# Designing a minibinder for a Vgr-related protein

The target is a Vgr-related protein from Caulobacter sp. S45.

Target sequence: MSLSGRGLTEGELRLAREVFGGAIAYSRMRIGGGGFGPFAVTVGSRLFLPRHLRPADFAAASPAMQALFIHELTHVWQFQTRPLWTLASWARAVATGGYGRGLPAYRYRVPFGAFARLNLEQQASVVEHAFLLGQGRRSPAMPAAATLADYAGAPFPVSAVQMGPGGPWG

Starting binder: MDPDELSLIAALREAARQFGADNPGYFYAANADPDSKDGRTRYYFWALYRILQTYSDEELEDLLFR

The predicted pose of the binder on its target:
Amino acid sequence: MSLSGRGLTEGELRLAREVFGGAIAYSRMRIGGGGFGPFAVTVGSRLFLPRHLRPADFAAASPAMQALFIHELTHVWQFQTRPLWTLASWARAVATGGYGRGLPAYRYRVPFGAFARLNLEQQASVVEHAFLLGQGRRSPAMPAAATLADYAGAPFPVSAVQMGPGGPWG
Amino acid sequence: MDPDELSLIAALREAARQFGADNPGYFYAANADPDSKDGRTRYYFWALYRILQTYSDEELEDLLFR
């Protein structure tokens, strides 16, 4: 498993900051090659992306690629703020068949209740879908009747979160 | 890492080690169909397994916190 890789482009930083603000230490991030078949894997601040999921600049890529980028950056946030919770959630998703057929680890309903009670993949899916809805876009993975208002309880995108006492989540 | 964090890592390493010993070759089946019941599970479990079995406590701290 290679630990080399590139940092974020200026466009990627702008896109990421629109969603996560200061919640991610972006200078620690690296984007590198895969090694886990055709699937994106995030560990700590590092994305391991196969070539077909690794554009030179996600900010210039399709909305689907940008959604993937936001999904994986949510995992970076999870690792940077709660690394052991993230590992435990990942191990639980593996152990319970969450990555099997139908991808149960990614499924959630609206209303999703407390964001903090969602598993790591549900959290990343919620942020990804809120991002897409904020751009006026949908995906087949969203709950069928979801609207942007359903995502008011998510901590990201920060542009959709009203800042009050206590600020955004972590 | 604090003692509780080290205990969790140790438990996960032992579970992964025992699984690997009980299922030789599981992680090396390169032809697994990603849309099969087990296909995506294998790759995500492989990533987790390699992290826990490959890196020392110090390296995991660097990977996860740096």

Every structure and effect described here is computed by a prediction model, not measured.

## Step 1

If you try Tyr44→Leu and Arg66→Asn in the binder, what do you anticipate for binding?

Prediction: a large decline. Tyr44, in helix 2, lies against target Phe39, Val41 and Tyr99 and hydrogen-bonds to the Ala40 backbone; terminal Arg66 only grazes target Arg28. The variant has no reliable placement, perhaps because this starting interface cannot spare the tyrosine.

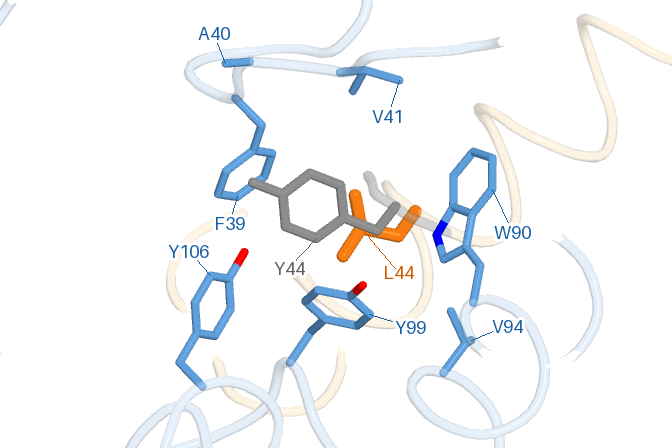
Tyr44→Leu near target Phe39, Val41 and Tyr99, with the old side chain gray, the new orange and target residues blue. The close-ups each come from a single predicted structure, whose polar contacts are dashed; only those that persist from model to model count as bonds in the text.

## Step 2

Is complex formation favoured or disfavoured by Leu8→Glu and Arg40→Lys?

Prediction: favoured, and this becomes the incumbent. Glu8 keeps leucine's contact with target Leu84. Lys40 stays against target Phe39 and Tyr99, trading Leu103 for a hydrogen bond to Tyr106, which its shorter chain may suit. Binder Leu12 and Phe19 also gain nonpolar contacts, though neither edit can be credited alone.

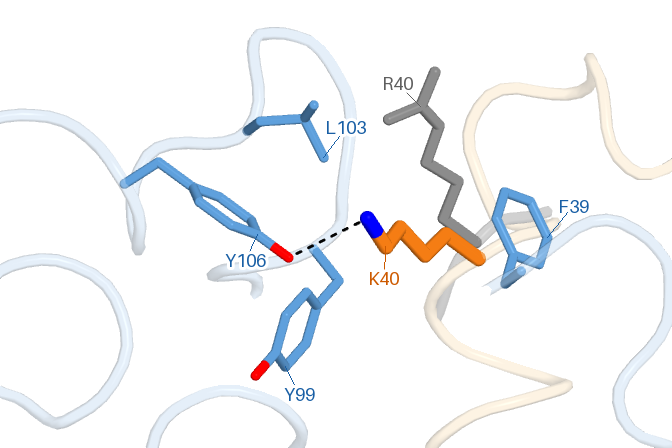
Arg40→Lys with target Phe39, Tyr99, Leu103 and Tyr106.

## Step 3

Would a variant with Gly39→Leu and Tyr55→Glu outcompete the incumbent?

Prediction: no, it would plausibly lose. Leu39 rests on target Phe39, which glycine only brushes, but loop residue 55 lets go of target Met1. Binder Leu12, Phe19 and Pro34 shed contacts too, and these losses may outweigh the gain.

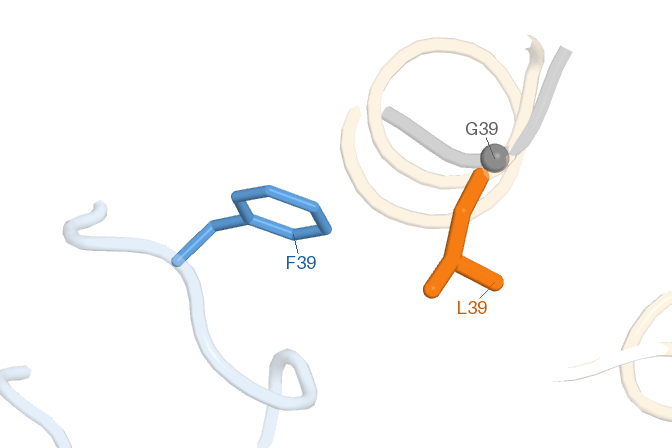
Gly39→Leu beside target Phe39.

## Step 4

How would binding shift if the binder took on Glu5→Val and Pro34→Glu?

Prediction: it would likely weaken greatly. Glu5 touches target Leu84, and Pro34 meets target Pro38 and Phe39. The model cannot place the variant with confidence; swapping a rigid loop proline for a charge beside nonpolar rings may contribute.

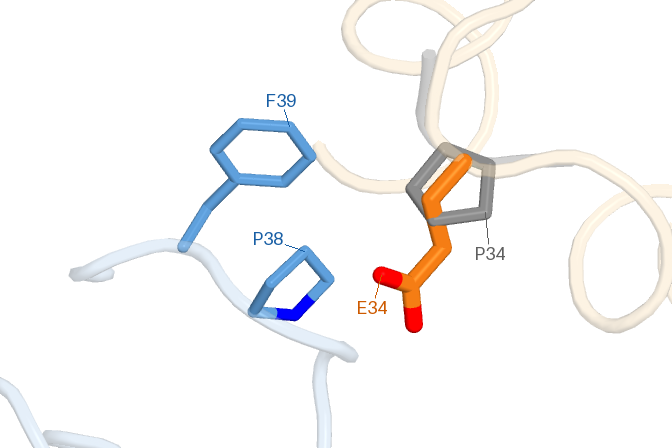
Pro34→Glu near target Pro38 and Phe39.

## Step 5

What do you expect for binding from Ile9→Thr and Leu52→Gln?

Prediction: a steep decline. Ile9, in helix 1, leans on target Leu84, while Leu52, in helix 2, skims target Leu87. No dependable complex emerges. Both replacements are more polar, which could disturb this greasy patch or the binder's own core.

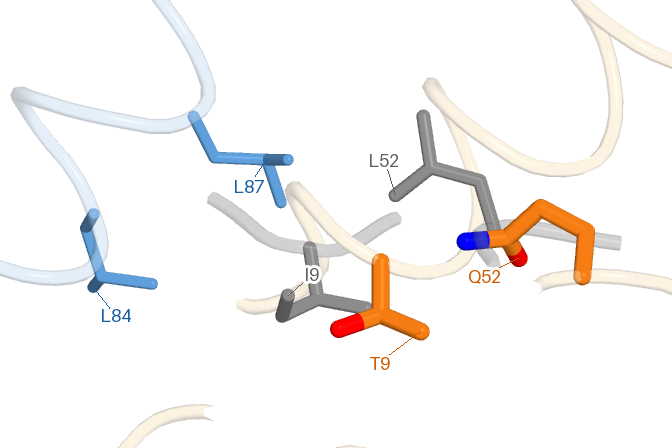
Ile9→Thr and Leu52→Gln with target Leu84 and Leu87.

## Step 6

Do Arg50→Met and Leu64→Phe favour or disfavour the complex?

Prediction: they strongly disfavour it. Arg50 is only lightly in touch with target Met1 and Phe36, whereas Leu64, in helix 3, nestles against target Phe79 and Leu87. A ring might crowd that spot, but the variant's placement is too uncertain to tell.

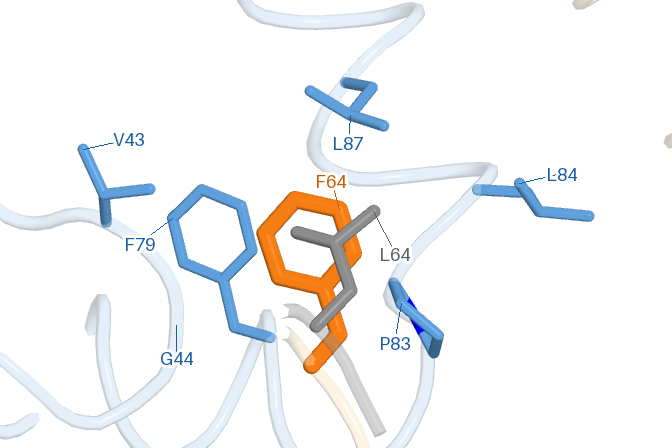
Leu64→Phe near target Phe79 and Leu87.

## Step 7

Would Gly39→Tyr, Thr41→Gly and Tyr43→Trp together outcompete the incumbent?

Prediction: yes, plausibly by a wide margin, giving a new incumbent. Tyr39 covers target Pro38 and Phe39, which binder Pro34 now leaves. Trp43 keeps the old tyrosine's contacts with target Phe36, Gly37 and Phe39, but not Pro38. Position 41 remains marginal, near target Tyr99. Broad rings probably suit this aromatic, glycine-rich loop, although the edits are not tested separately.

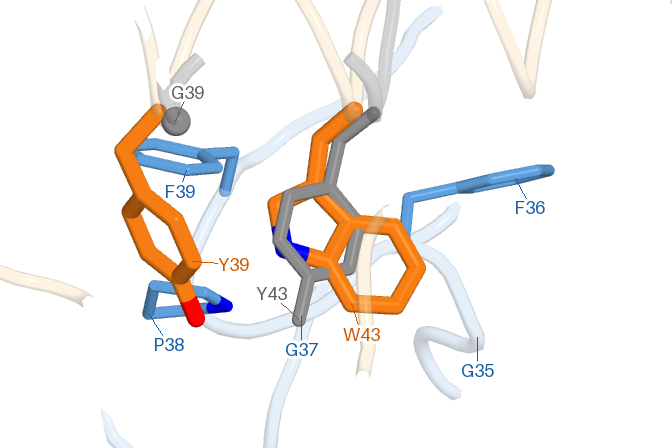
Tyr43→Trp and Gly39→Tyr against target Phe36, Gly37, Pro38 and Phe39.

## Step 8

How would binding respond to Ala47→Val, Leu48→Ala and Leu63→Tyr?

Prediction: it would likely weaken sharply. Ala47 fits among target Phe36, Val41 and Trp90; Leu48 meets target Trp90 and Ala91, and Leu63 meets target Val43. No convincing arrangement remains, suggesting that these nonpolar sites are sensitive to side-chain size.

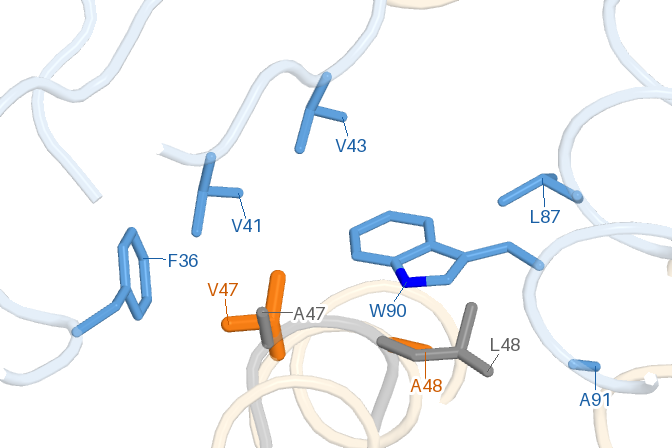
Ala47→Val and Leu48→Ala near target Phe36, Val41, Trp90 and Ala91.

## Step 9

If you try Leu12→Glu and Lys40→Pro, what happens to binding?

Prediction: a large decline, with no trustworthy complex. Glu12 puts a charge where leucine meets target Leu87 and Ala88. Pro40 cannot supply lysine's hydrogen bond to target Tyr106 and may distort helix 2. Either could be responsible.

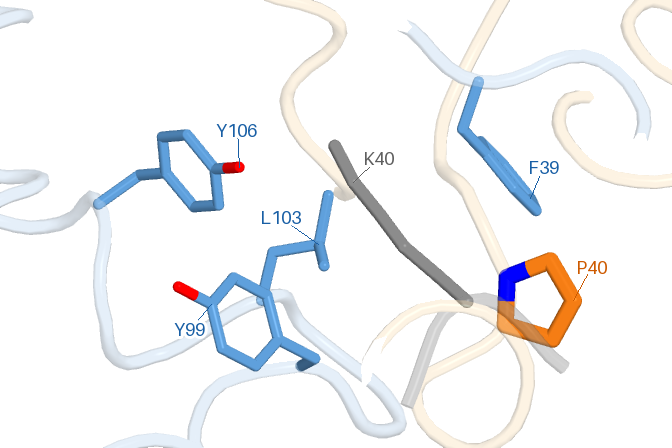
Lys40→Pro with target Phe39, Tyr99, Leu103 and Tyr106.

## Step 10

Is complex formation helped or hindered by Glu8→Ala and Leu52→Ser?

Prediction: greatly hindered. Ala8 still touches target Leu84, and position 52 has no lasting target contact before or after. Yet binder Glu5 and Ile9 lose target Leu84, and Leu12 loses target Ala88. Helix 1 seems to shift, perhaps because Leu52 supports the fold.

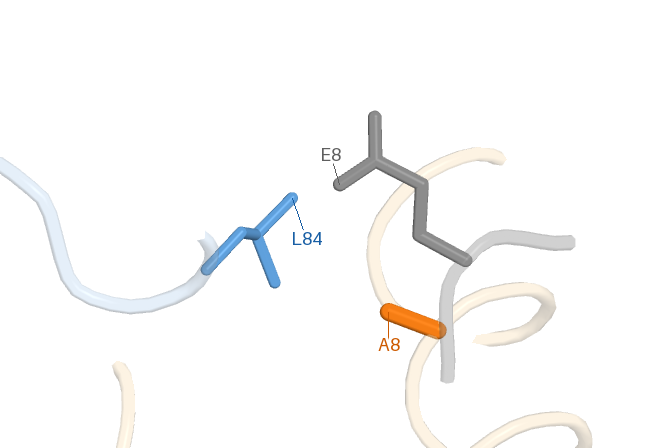
Glu8→Ala beside target Leu84.

## Step 11

Would a variant with Ala16→Val and Lys37→Pro beat the incumbent?

Prediction: yes, plausibly, and it takes over. Val16 just reaches target Ala91, which alanine does not. Pro37 stays against target Arg101, giving up a backbone hydrogen bond but removing a positive charge beside the arginine. Less repulsion and a stiffer loop could explain the pair's advantage.

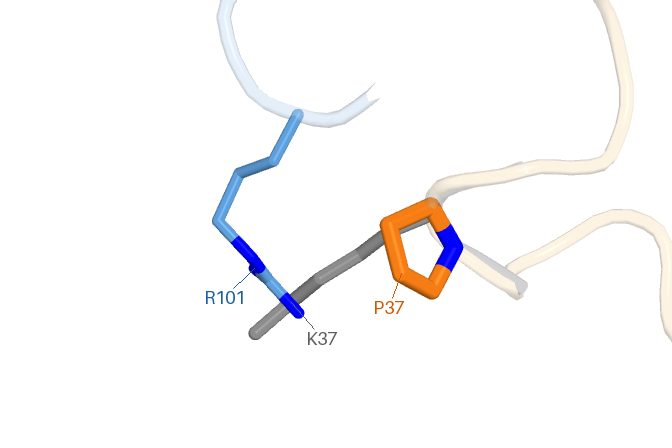
Lys37→Pro beside target Arg101.

## Step 12

How would binding shift with Phe19→Tyr and Ile51→Glu?

Prediction: it would likely weaken greatly. Tyr19 keeps phenylalanine's contacts with target Val94 and Ala95. Glu51 retains target Val43 but loses Trp90, and binder Tyr44 loses its backbone hydrogen bond to that tryptophan. A charge on this nonpolar surface is the likelier cause.

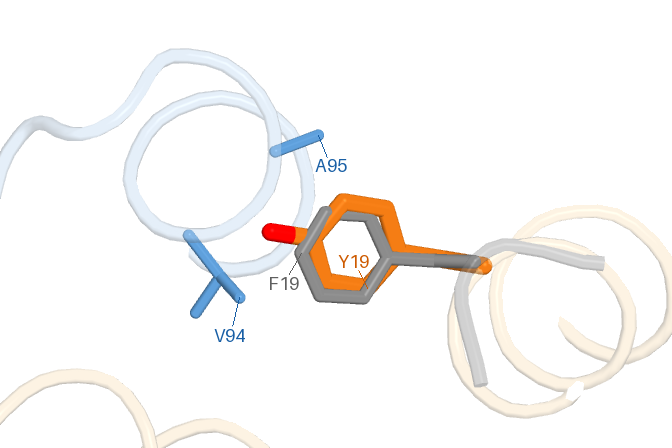
Phe19→Tyr with target Val94 and Ala95.

## Step 13

What do you anticipate from Tyr44→Leu and Arg66→Asn in the present incumbent?

Prediction: essentially no change, so the incumbent stays. Leu44 gives up target Phe39, Val41 and the bond to Ala40, but rests on Trp90 and Tyr99 and keeps the backbone bond to Trp90. Asn66 loses the backbone bond to target Arg28. The same pair is costly in step 1; the edits adopted since may now compensate.

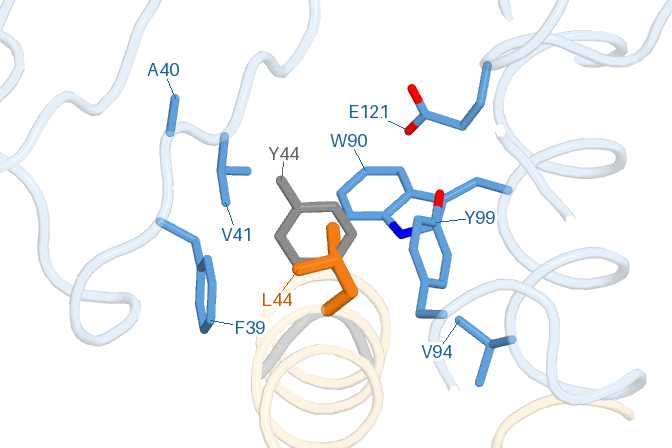
Tyr44→Leu near target Phe39, Trp90 and Tyr99.

## Step 14

Is the complex favoured or disfavoured by Asp4→Glu and Arg66→Asn?

Prediction: neither; formation looks about the same. Position 4 keeps its charge and stays clear of the target. Here Asn66 preserves the hydrogen bond to target Arg28, which uses the binder's backbone and so need not depend on arginine.

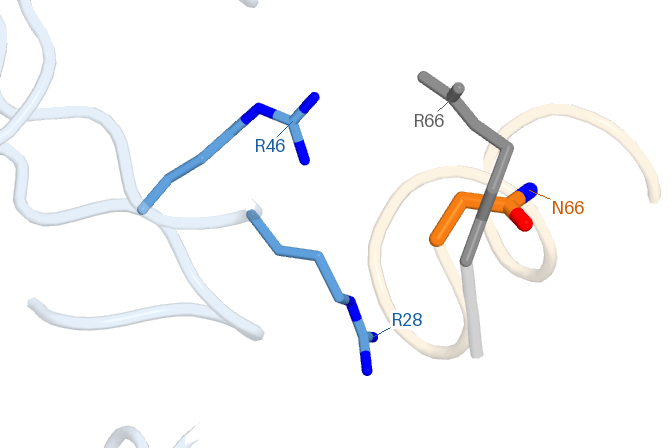
Arg66→Asn with target Arg28 and Arg46.

## Step 15

Would Glu5→Val, Gly41→Tyr and Tyr44→Phe outcompete the incumbent?

Prediction: no, they would plausibly lose heavily. Val5 still meets target Leu84. Tyr41 adds contact with target Val94 and a backbone bond to Tyr99, while Phe44 keeps its nonpolar partners but loses the bonds to target Ala40 and Trp90. Binder Phe19 leaves target Val94 and Ala95. Since step 13 tolerates losing tyrosine's hydroxyl, crowding by Tyr41 is a reasonable suspect.

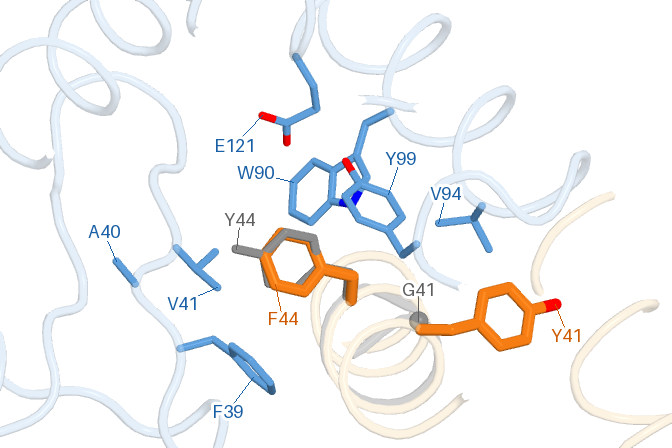
Tyr44→Phe and Gly41→Tyr near target Ala40, Trp90, Val94 and Tyr99.

## Step 16

How would binding shift if the binder took on Leu12→Phe and Leu48→Ile?

Prediction: it would likely weaken markedly. Phe12 keeps target Leu87 but exchanges Ala88 for Ala91; Ile48 retains target Trp90 and Ala91. Binder Ile9 loses target Leu84, and Tyr44 its backbone bond to target Trp90. Extra bulk or altered branching may unsettle the helices, though new contacts elsewhere leave the cause unclear.

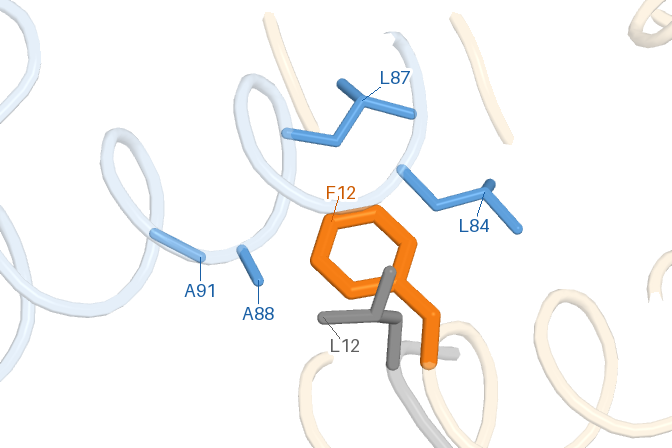
Leu12→Phe with target Leu84, Leu87, Ala88 and Ala91.

## What this target wants

The best design carries the edits from steps 2, 7 and 11 and is predicted to bind far better than the start.

Final binder: MDPDELSEIAALREAVRQFGADNPGYFYAANADPDSPDYKGRWYFWALYRILQTYSDEELEDLLFR

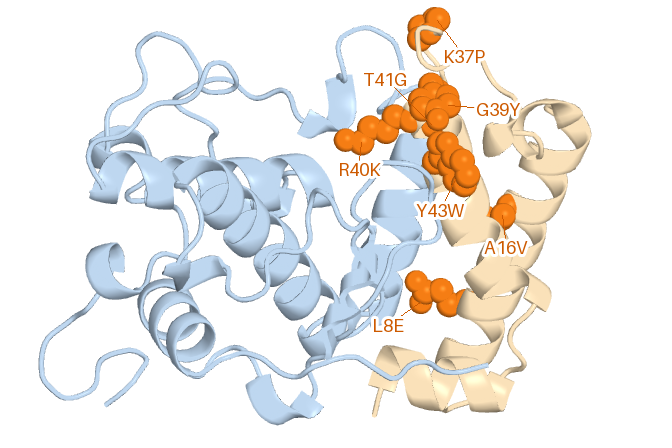
The final complex, with the target pale blue, the binder pale orange and changed side chains as orange spheres.

The predictions favour a largely nonpolar interface centred on binder helix 2. Aromatic Tyr39 and Trp43 cover the target loop from Phe36 to Phe39, and Lys40 reaches target Tyr106. Small Ala47 and aliphatic Leu48 and Ile51 surround target Trp90. Position 44 lies against target Tyr99 and accepts tyrosine or, in the improved background, leucine.

On the flanks, the models favour nonpolar Ile9, Leu12 and Phe19 along the target helix from Leu84 to Ala95, Leu63 and Leu64 against target Val43 and Phe79, and uncharged Pro37 beside target Arg101.

Because the edits come in groups, the warnings are inferences. The predictions argue against charge at binder positions 12 and 51, polar residues at 52, proline at 40, and added bulk at 12, 41, 47, 63 and 64.